The target was MobC, a bacterial mobilization protein from Bacteroidales. Its binding site was a long, largely helical surface near the C terminus, with leucines and isoleucines along its length and aromatic residues at one end.

Target sequence: MEQKNNNKNKAIGGRPPLDKMEKRTEILSFKCTVLERHIINGKAMTAGVTLGEYIRNTAINGNITARLTPEDVKLIRSLSGMANNLNQLAKNANTFGYASVSESVSELADEIDKIIKLIKA

Starting sequence of the 90-residue minibinder: MSSESEILELFILASQGFYEAVKLLVDEDDDDDEVEELIKEVESLIEEVEEQLENPDPDEPPDFDDIVEKLNRAEKRLLDIYRRRRRRRR

Structure prediction before any mutation:
């Protein structure tokens, strides 16, 4: 069972006075469904903050998992094709007696597979 | 077709696939000197392998280890470019 520790030491030197950068003068807006509004509002109420404060804090401190772009999908397809060709090459090199080349090509195919996994992560 | 020719053809196919992958990294929003340099490197490799296939020299057989090393170097450059671009997007 882990016990939470409060970090109360906040090294803040020379806080600037409120100016244009610290005043909340900007408006951000978005559309959502009725269901989404109820969910977000419920979370804000549970946290004991206003809807606006909840949204602002979670957007600033939160993170969103990037989805694959169409370009990423095309890249994965091209690299997958290369890996397949390299595996075929490794098989043929081994059959023809080029065992060292076959091993090196197989290692390159494995590196291509690692790139593909990185893109998908 | 000789075993050397078959292996060279397969290297061309793999390199062509890699060439297409590198071309997908061309980005109108970035300075693409790195990507353009990598494209030229892979093009040069493909041309080199095609020359060996079309004009075999019985006194100087293909150096398959050299071809793999060049592909491996190009792969590492692709990975570095992709990682930097991905960090910018996130």
């Amino acid at each position: 069972m882990e016990q939470k520790n409060n970090n109360k030491n906040k090294a803040i030197g020379g806080r600037p006075p409120l100016d244009k950068m610290e005043k909340r003068t900007e408006i951000l807006s978005f559309k959502c469904t009725v269901l989404e509004r109820h969910i977000i509002n419920g979370k804000a109420m549970t946290a004991g903050v206003t809807l606006g404060e909840y949204i602002r804090n979670t957007a600033i401190n939160g993170n969103i998992t990037a989805r694959l772009t169409p370009e990423d999908v095309k890249l994965i397809r091209s690299l997958s094709g290369m890996a397949n060709n390299l595996n075929q090459l490794a098989k043929n090199a081994n059959t023809f007696g080029y065992a060292s080349v076959s091993e090196s090509v197989s290692e390159l195919a494995d590196e291509i597979d690692k790139i593909i996994k990185l893109i998908k992560a | 077709m000789s075993s050397e020719s078959e292996i060279l053809e397969l290297f061309i196919l793999a390199s062509q696939g890699f060439y297409e992958a590198v071309k997908l990294l061309v980005d109108e929003d970035d300075d693409d000197d790195e990507v353009e340099e990598l494209i030229k490197e892979v093009e040069s490799l493909i041309e080199e392998v095609e020359e060996q296939l079309e004009n075999p020299d019985p006194d100087e057989p293909p150096d398959f280890d050299d071809i793999v090393e060049k592909l491996n170097r190009a792969e590492k450059r692709l990975l570095d470019i992709y990682r930097r671009r991905r960090r910018r997007r996130r």

Nothing was measured in a laboratory; structures and outcomes alike were computed. The binder met the site mainly through helices 1 and 3. Each mutant was made from, and compared with, the best design so far, called the reference.

## Mutant 1: L24W

Leu24, in binder helix 1, rested against the target's Lys74 and Leu75. The L24W change sharply decreased predicted affinity. No reliable binding arrangement emerged, so the indole may have been too large for this spot.

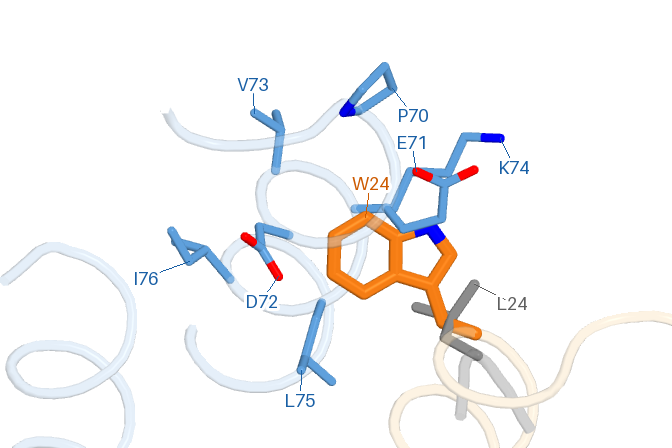
L24W laid onto the earlier pose near target Lys74 and Leu75, with the old side chain gray, the new one orange and target residues blue. Here and below, any dashes link polar atoms that lie close in one sampled model; the text goes by what most predictions agree on, which may be fewer bonds.

## Mutant 2: E20I

The binder's Glu20 only grazed target Ser78. With E20I, the modelled hold on the target loosened greatly. The complex became uncertain, which so marginal a contact did not explain; a polar residue may suit this edge position better.

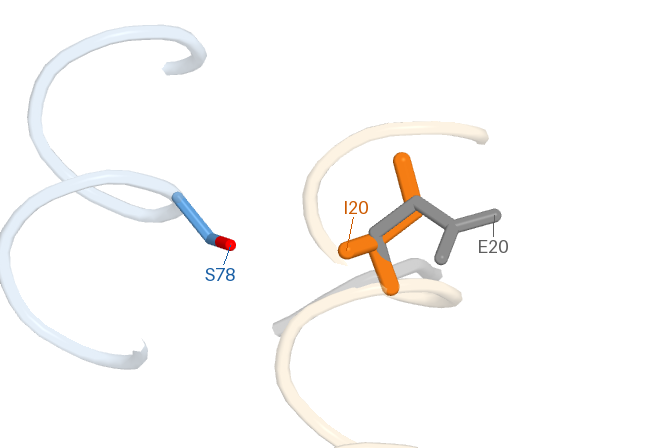
E20I laid onto the earlier pose beside target Ser78.

## Mutant 3: F18W+R86P

Binder Phe18 lay against target Met82, while Arg86 in helix 3 touched target Leu118 and hydrogen-bonded to the backbone of Leu118 and Ala121. Predicted affinity for F18W+R86P was far lower than for the reference. No dependable pose remained. Proline disrupts helices and cannot donate those bonds, but the bulkier tryptophan could also have been responsible.

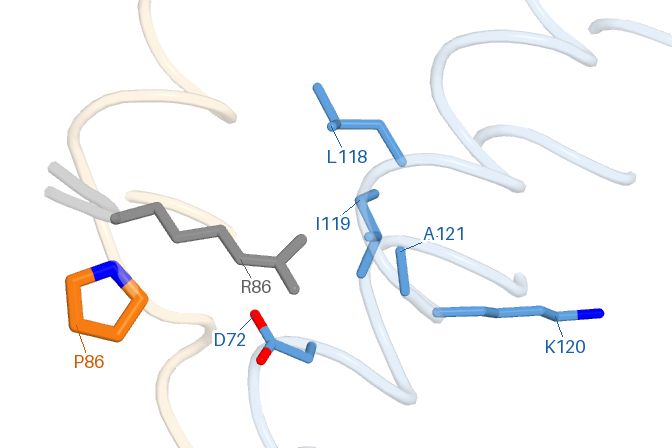
R86P laid onto the earlier pose near target Leu118 and Ala121.

## Mutant 4: E20L+F64K

Binder Glu20 skimmed target Ser78, and Phe64 nestled against target Tyr98 and Val101. The E20L+F64K mutant was predicted to bind much more loosely. Its placement was unresolved. Lysine probably suited the hydrophobic patch poorly, although a nonpolar residue at position 20 had already failed alone.

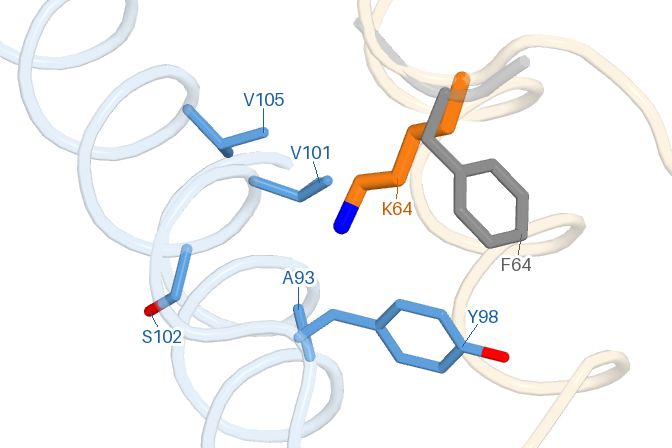
F64K laid onto the earlier pose near target Tyr98 and Val101.

## Mutant 5: L79Y

Leu79, in binder helix 3, touched target Ile115. When the binder carried L79Y, its predicted affinity rose, and this mutant became the reference. Tyrosine kept Ile115 and also reached target Leu118, suggesting that the longer ring covered more hydrophobic surface. Elsewhere, binder Phe18 and Glu75 gained contact with target Ile112 and Glu111, respectively.

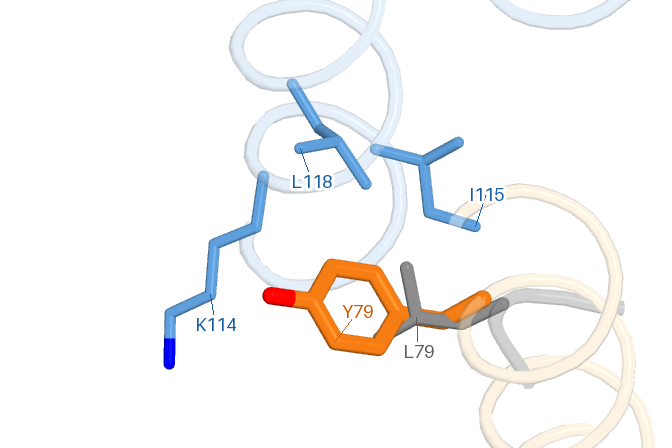
L79Y beside target Ile115 and Leu118.

## Mutant 6: L24T

Binder Leu24 still lay against target Lys74 and Leu75. The L24T change greatly reduced computed affinity. No credible complex was found. Since both a larger and a smaller, more polar residue had failed, leucine's size and shape probably mattered.

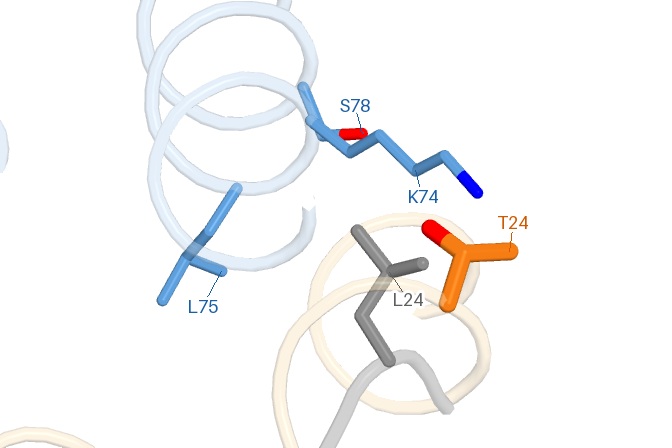
L24T laid onto the earlier pose near target Lys74 and Leu75.

## Mutant 7: V68F+R89Y

Binder Val68 touched target Ser104; Arg89, initially paired with target Asp72, now had no stable partner. With V68F+R89Y, the predicted grip weakened severely. Phe68 reached target Leu89, Val101 and Val105, but binder Phe11 lost Leu89 and Val105, and Tyr89 found no partner. The new ring may have displaced an existing anchor, though neither replacement was tested alone.

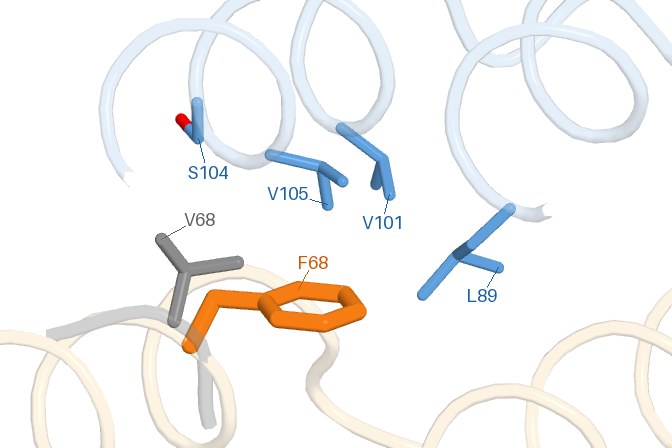
V68F among target Leu89, Val101, Ser104 and Val105.

## Mutant 8: R83E+R86K

Binder Arg83 brushed target Leu118, and Arg86 bonded to the backbone of Leu118 and Ala121. Predicted affinity for R83E+R86K was similar to that of the reference, which was retained. Glu83 settled against Leu118, while Lys86 kept both backbone partners and added target Ile119. Lysine apparently could serve as the hydrogen-bond donor here.

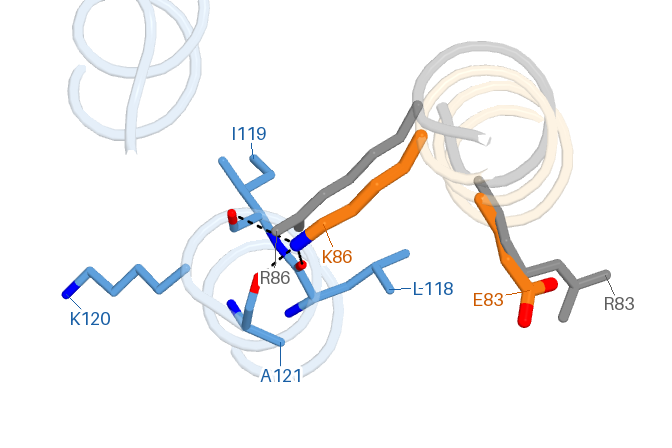
R83E+R86K near target Leu118, Ile119 and Ala121.

## Mutant 9: L10F+R89E

Binder Leu10 sat against target Leu89 and Asn92, while Arg89 lacked a lasting contact. The L10F+R89E mutant was expected to bind far more weakly. Phe10 kept both neighbors and added target Gln88, and Glu89 stayed unengaged, so the contacts did not explain the loss. Ring crowding or the charge reversal might have contributed.

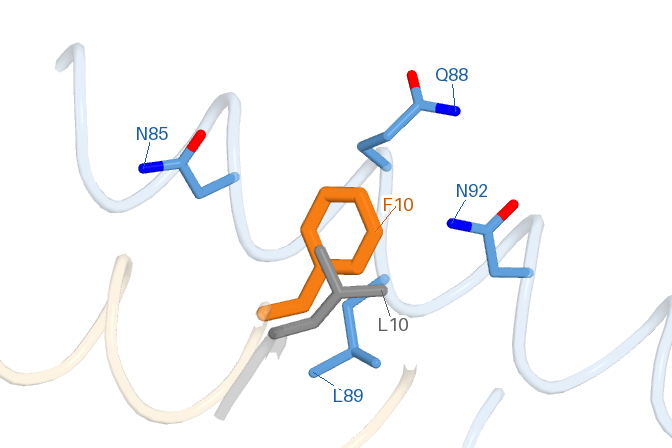
L10F beside target Gln88, Leu89 and Asn92.

## Mutant 10: A14V+E75M

Binder Ala14 touched target Leu86. Binder Glu75 lay against target Leu108, Ile112 and Ile115, and close to the like-charged Glu111. When the binder carried A14V+E75M, its predicted affinity held about steady, and the reference stood. Val14 added target Met82 and Asn85, while Met75 kept only the isoleucines. Binder Phe18, Ala21 and Tyr82 each lost a hydrophobic contact, perhaps offsetting the new packing and the relief of repulsion.

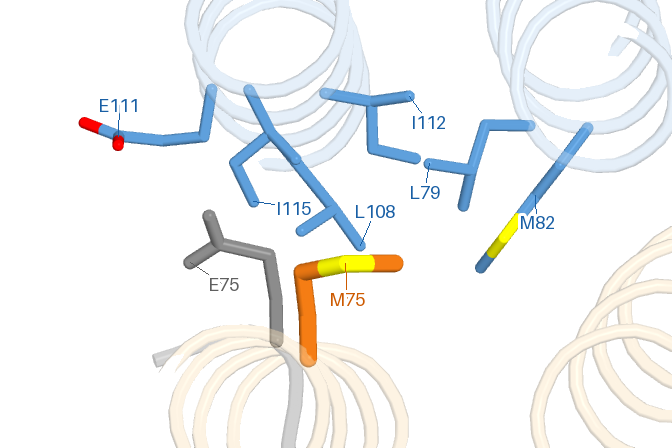
E75M near target Leu108, Glu111, Ile112 and Ile115.

## Mutant 11: G17N+N72R

Binder Gly17 scarcely reached target Ser78 and Met82, and Asn72 only grazed target Leu108. The G17N+N72R change increased predicted affinity, and both replacements joined Tyr79 in the new reference. Asn17 fitted against target Gly81 and Met82 and hydrogen-bonded to Asn85. Arg72 formed salt bridges with target Glu107 and Glu111 and bonded to the Ser104 backbone. These complementary polar contacts probably outweighed some packing lost elsewhere, but the credit could not be divided.

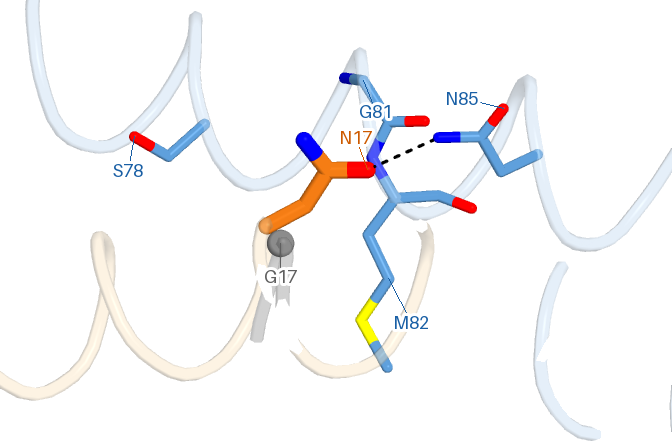
G17N beside target Gly81, Met82 and Asn85.

## Mutant 12: E6I+Y82I

Binder Glu6 leaned on target Phe96. Binder Tyr82 hydrogen-bonded to target Asp72 and lay against Leu75, Leu118 and Ile119. With E6I+Y82I, the modelled hold loosened drastically. The binder adopted a different pose, with neither isoleucine in steady contact. Losing tyrosine's reach and hydroxyl was a plausible cause, though position 6 changed too.

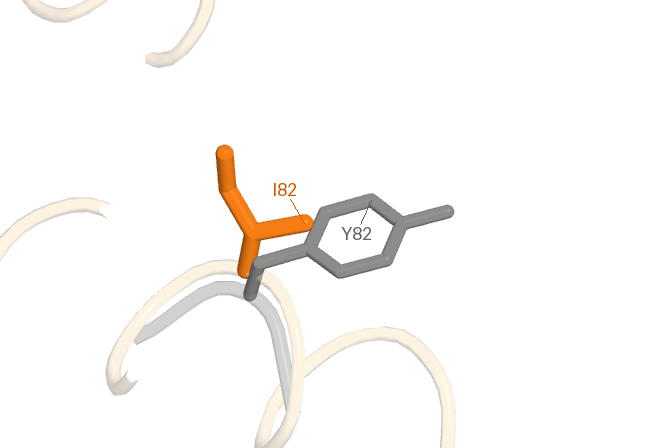
Y82I with the old binder laid onto the new pose, where no target residue is close enough to draw.

## Mutant 13: P61V+R86K

Pro61, in a binder loop, had no regular partner; Arg86 bonded to the backbone of target Leu118, Ile119 and Ala121. Computed affinity for P61V+R86K was comparable, leaving the reference in place. Val61 and binder Glu4 both engaged target Tyr98, but this time Lys86 made no steady contact. Either the gains compensated or those backbone bonds were dispensable.

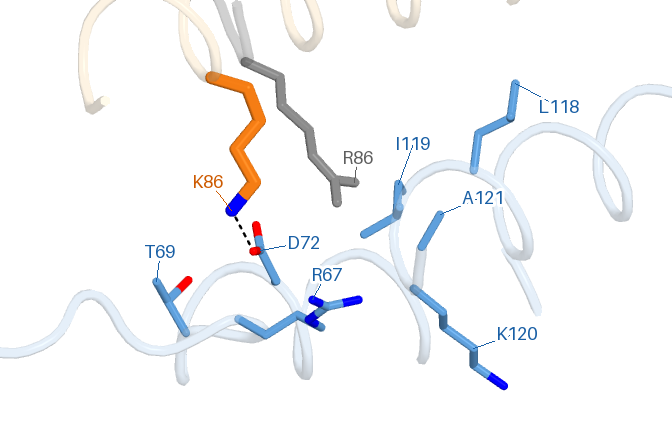
R86K near target Leu118, Ile119 and Ala121.

## Mutant 14: S3P+E20D

Binder Ser3 touched target Phe96, and Glu20 skimmed target Ser78. The S3P+E20D mutant was predicted to be on par with the reference and was not carried forward. Both contacts persisted, and binder Glu4 bonded to target Tyr98. Proline is often tolerated at the start of a helix, and aspartate preserved the charge that isoleucine and leucine had removed.

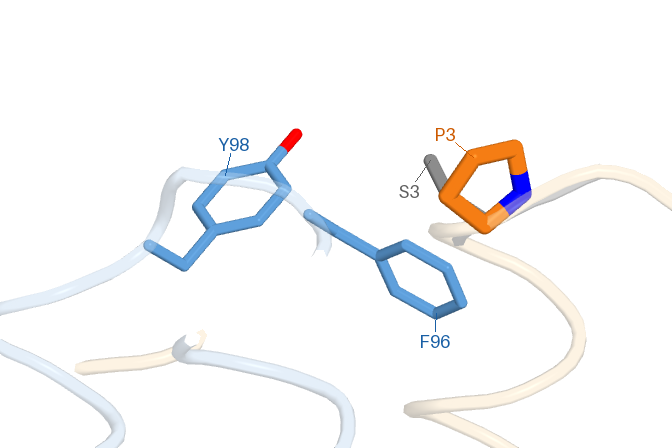
S3P beside target Phe96 and Tyr98.

## Mutant 15: N17H

Binder Asn17 lay against target Gly81 and Met82 and hydrogen-bonded to Asn85. When the binder carried N17H, its expected affinity hardly moved, so asparagine stayed. Histidine reproduced all these interactions, suggesting that either polar side chain could fill the role.

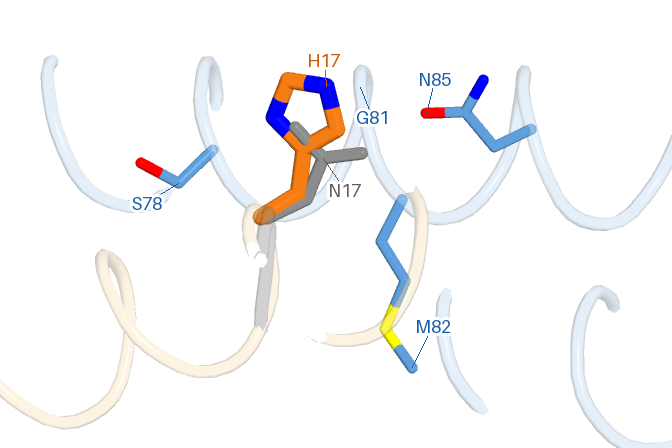
N17H beside target Gly81, Met82 and Asn85.

## Mutant 16: L10S+Y82V

Binder Leu10 touched target Gln88, Leu89 and Asn92, while Tyr82 joined target Asp72, Leu75, Leu118 and Ile119. The L10S+Y82V change cut predicted affinity steeply. The pose shifted: Ser10 now met target Ile115, Val82 had no stable partner, and binder Arg86 lost backbone bonds. Shrinking side chains at both ends of the interface probably left the helices poorly anchored.

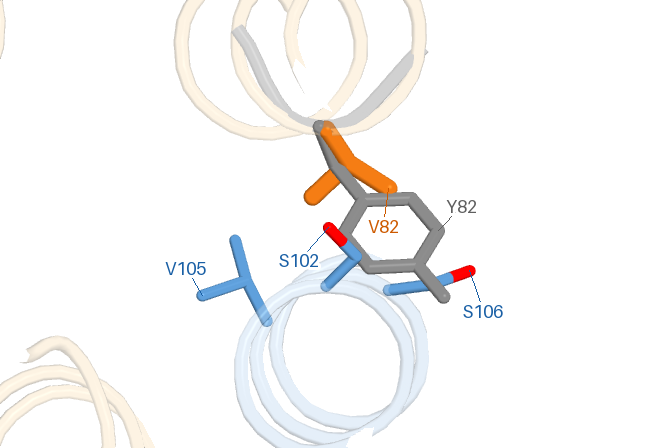
Y82V with the old binder laid onto the new pose, near target Ser102, Val105 and Ser106.

## Mutant 17: A14S

Binder Ala14 rested on target Leu86. With A14S, the predicted hold was essentially unchanged, and alanine was kept. Serine maintained the contact, probably because it is similarly small.

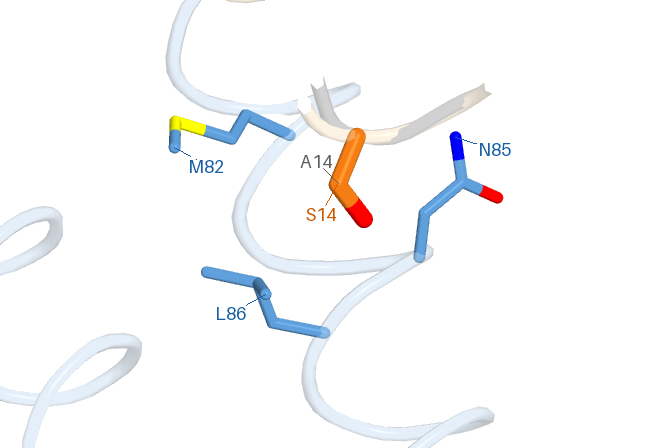
A14S near target Met82, Asn85 and Leu86.

## The resulting design

The best design was mutant 11, carrying G17N+N72R+L79Y. Its predicted binding was far better than that of the starting binder, and its interface was modelled with confidence.

Final sequence: MSSESEILELFILASQNFYEAVKLLVDEDDDDDEVEELIKEVESLIEEVEEQLENPDPDEPPDFDDIVEKLRRAEKRLYDIYRRRRRRRR

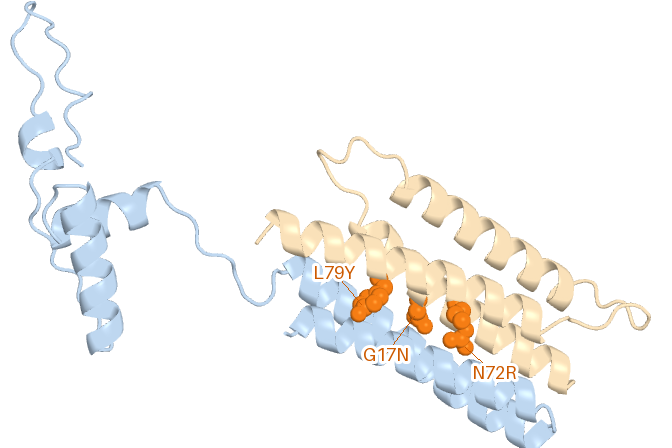
The whole final complex, with the target pale blue, the binder pale orange and the side chains changed from the start as orange spheres.

## What the target asked of a binder

The predictions favored a hydrophobic core along helices 1 and 3 with matched polar edges. Binder Leu24 suited target Lys74 and Leu75, and Tyr79 spanned target Ile115 and Leu118. Binder Leu10, Phe11, Phe18, Phe64 and Tyr82 also carried the interface, although no single replacement tested them. At the edges, the favored combination was a hydrogen-bonding asparagine or histidine at binder position 17, facing target Asn85, and arginine at 72, facing target Glu107 and Glu111.

Binder position 14 accepted small residues, 20 fared best when acidic, and 86 tolerated arginine or lysine. The predictions argued against tryptophan or threonine at 24 and nonpolar residues at 20. Less conclusively, because they came in pairs, they disfavored shortening Tyr82, replacing Leu10, enlarging Phe18 or Val68, placing a charge at 64, and putting proline at 86.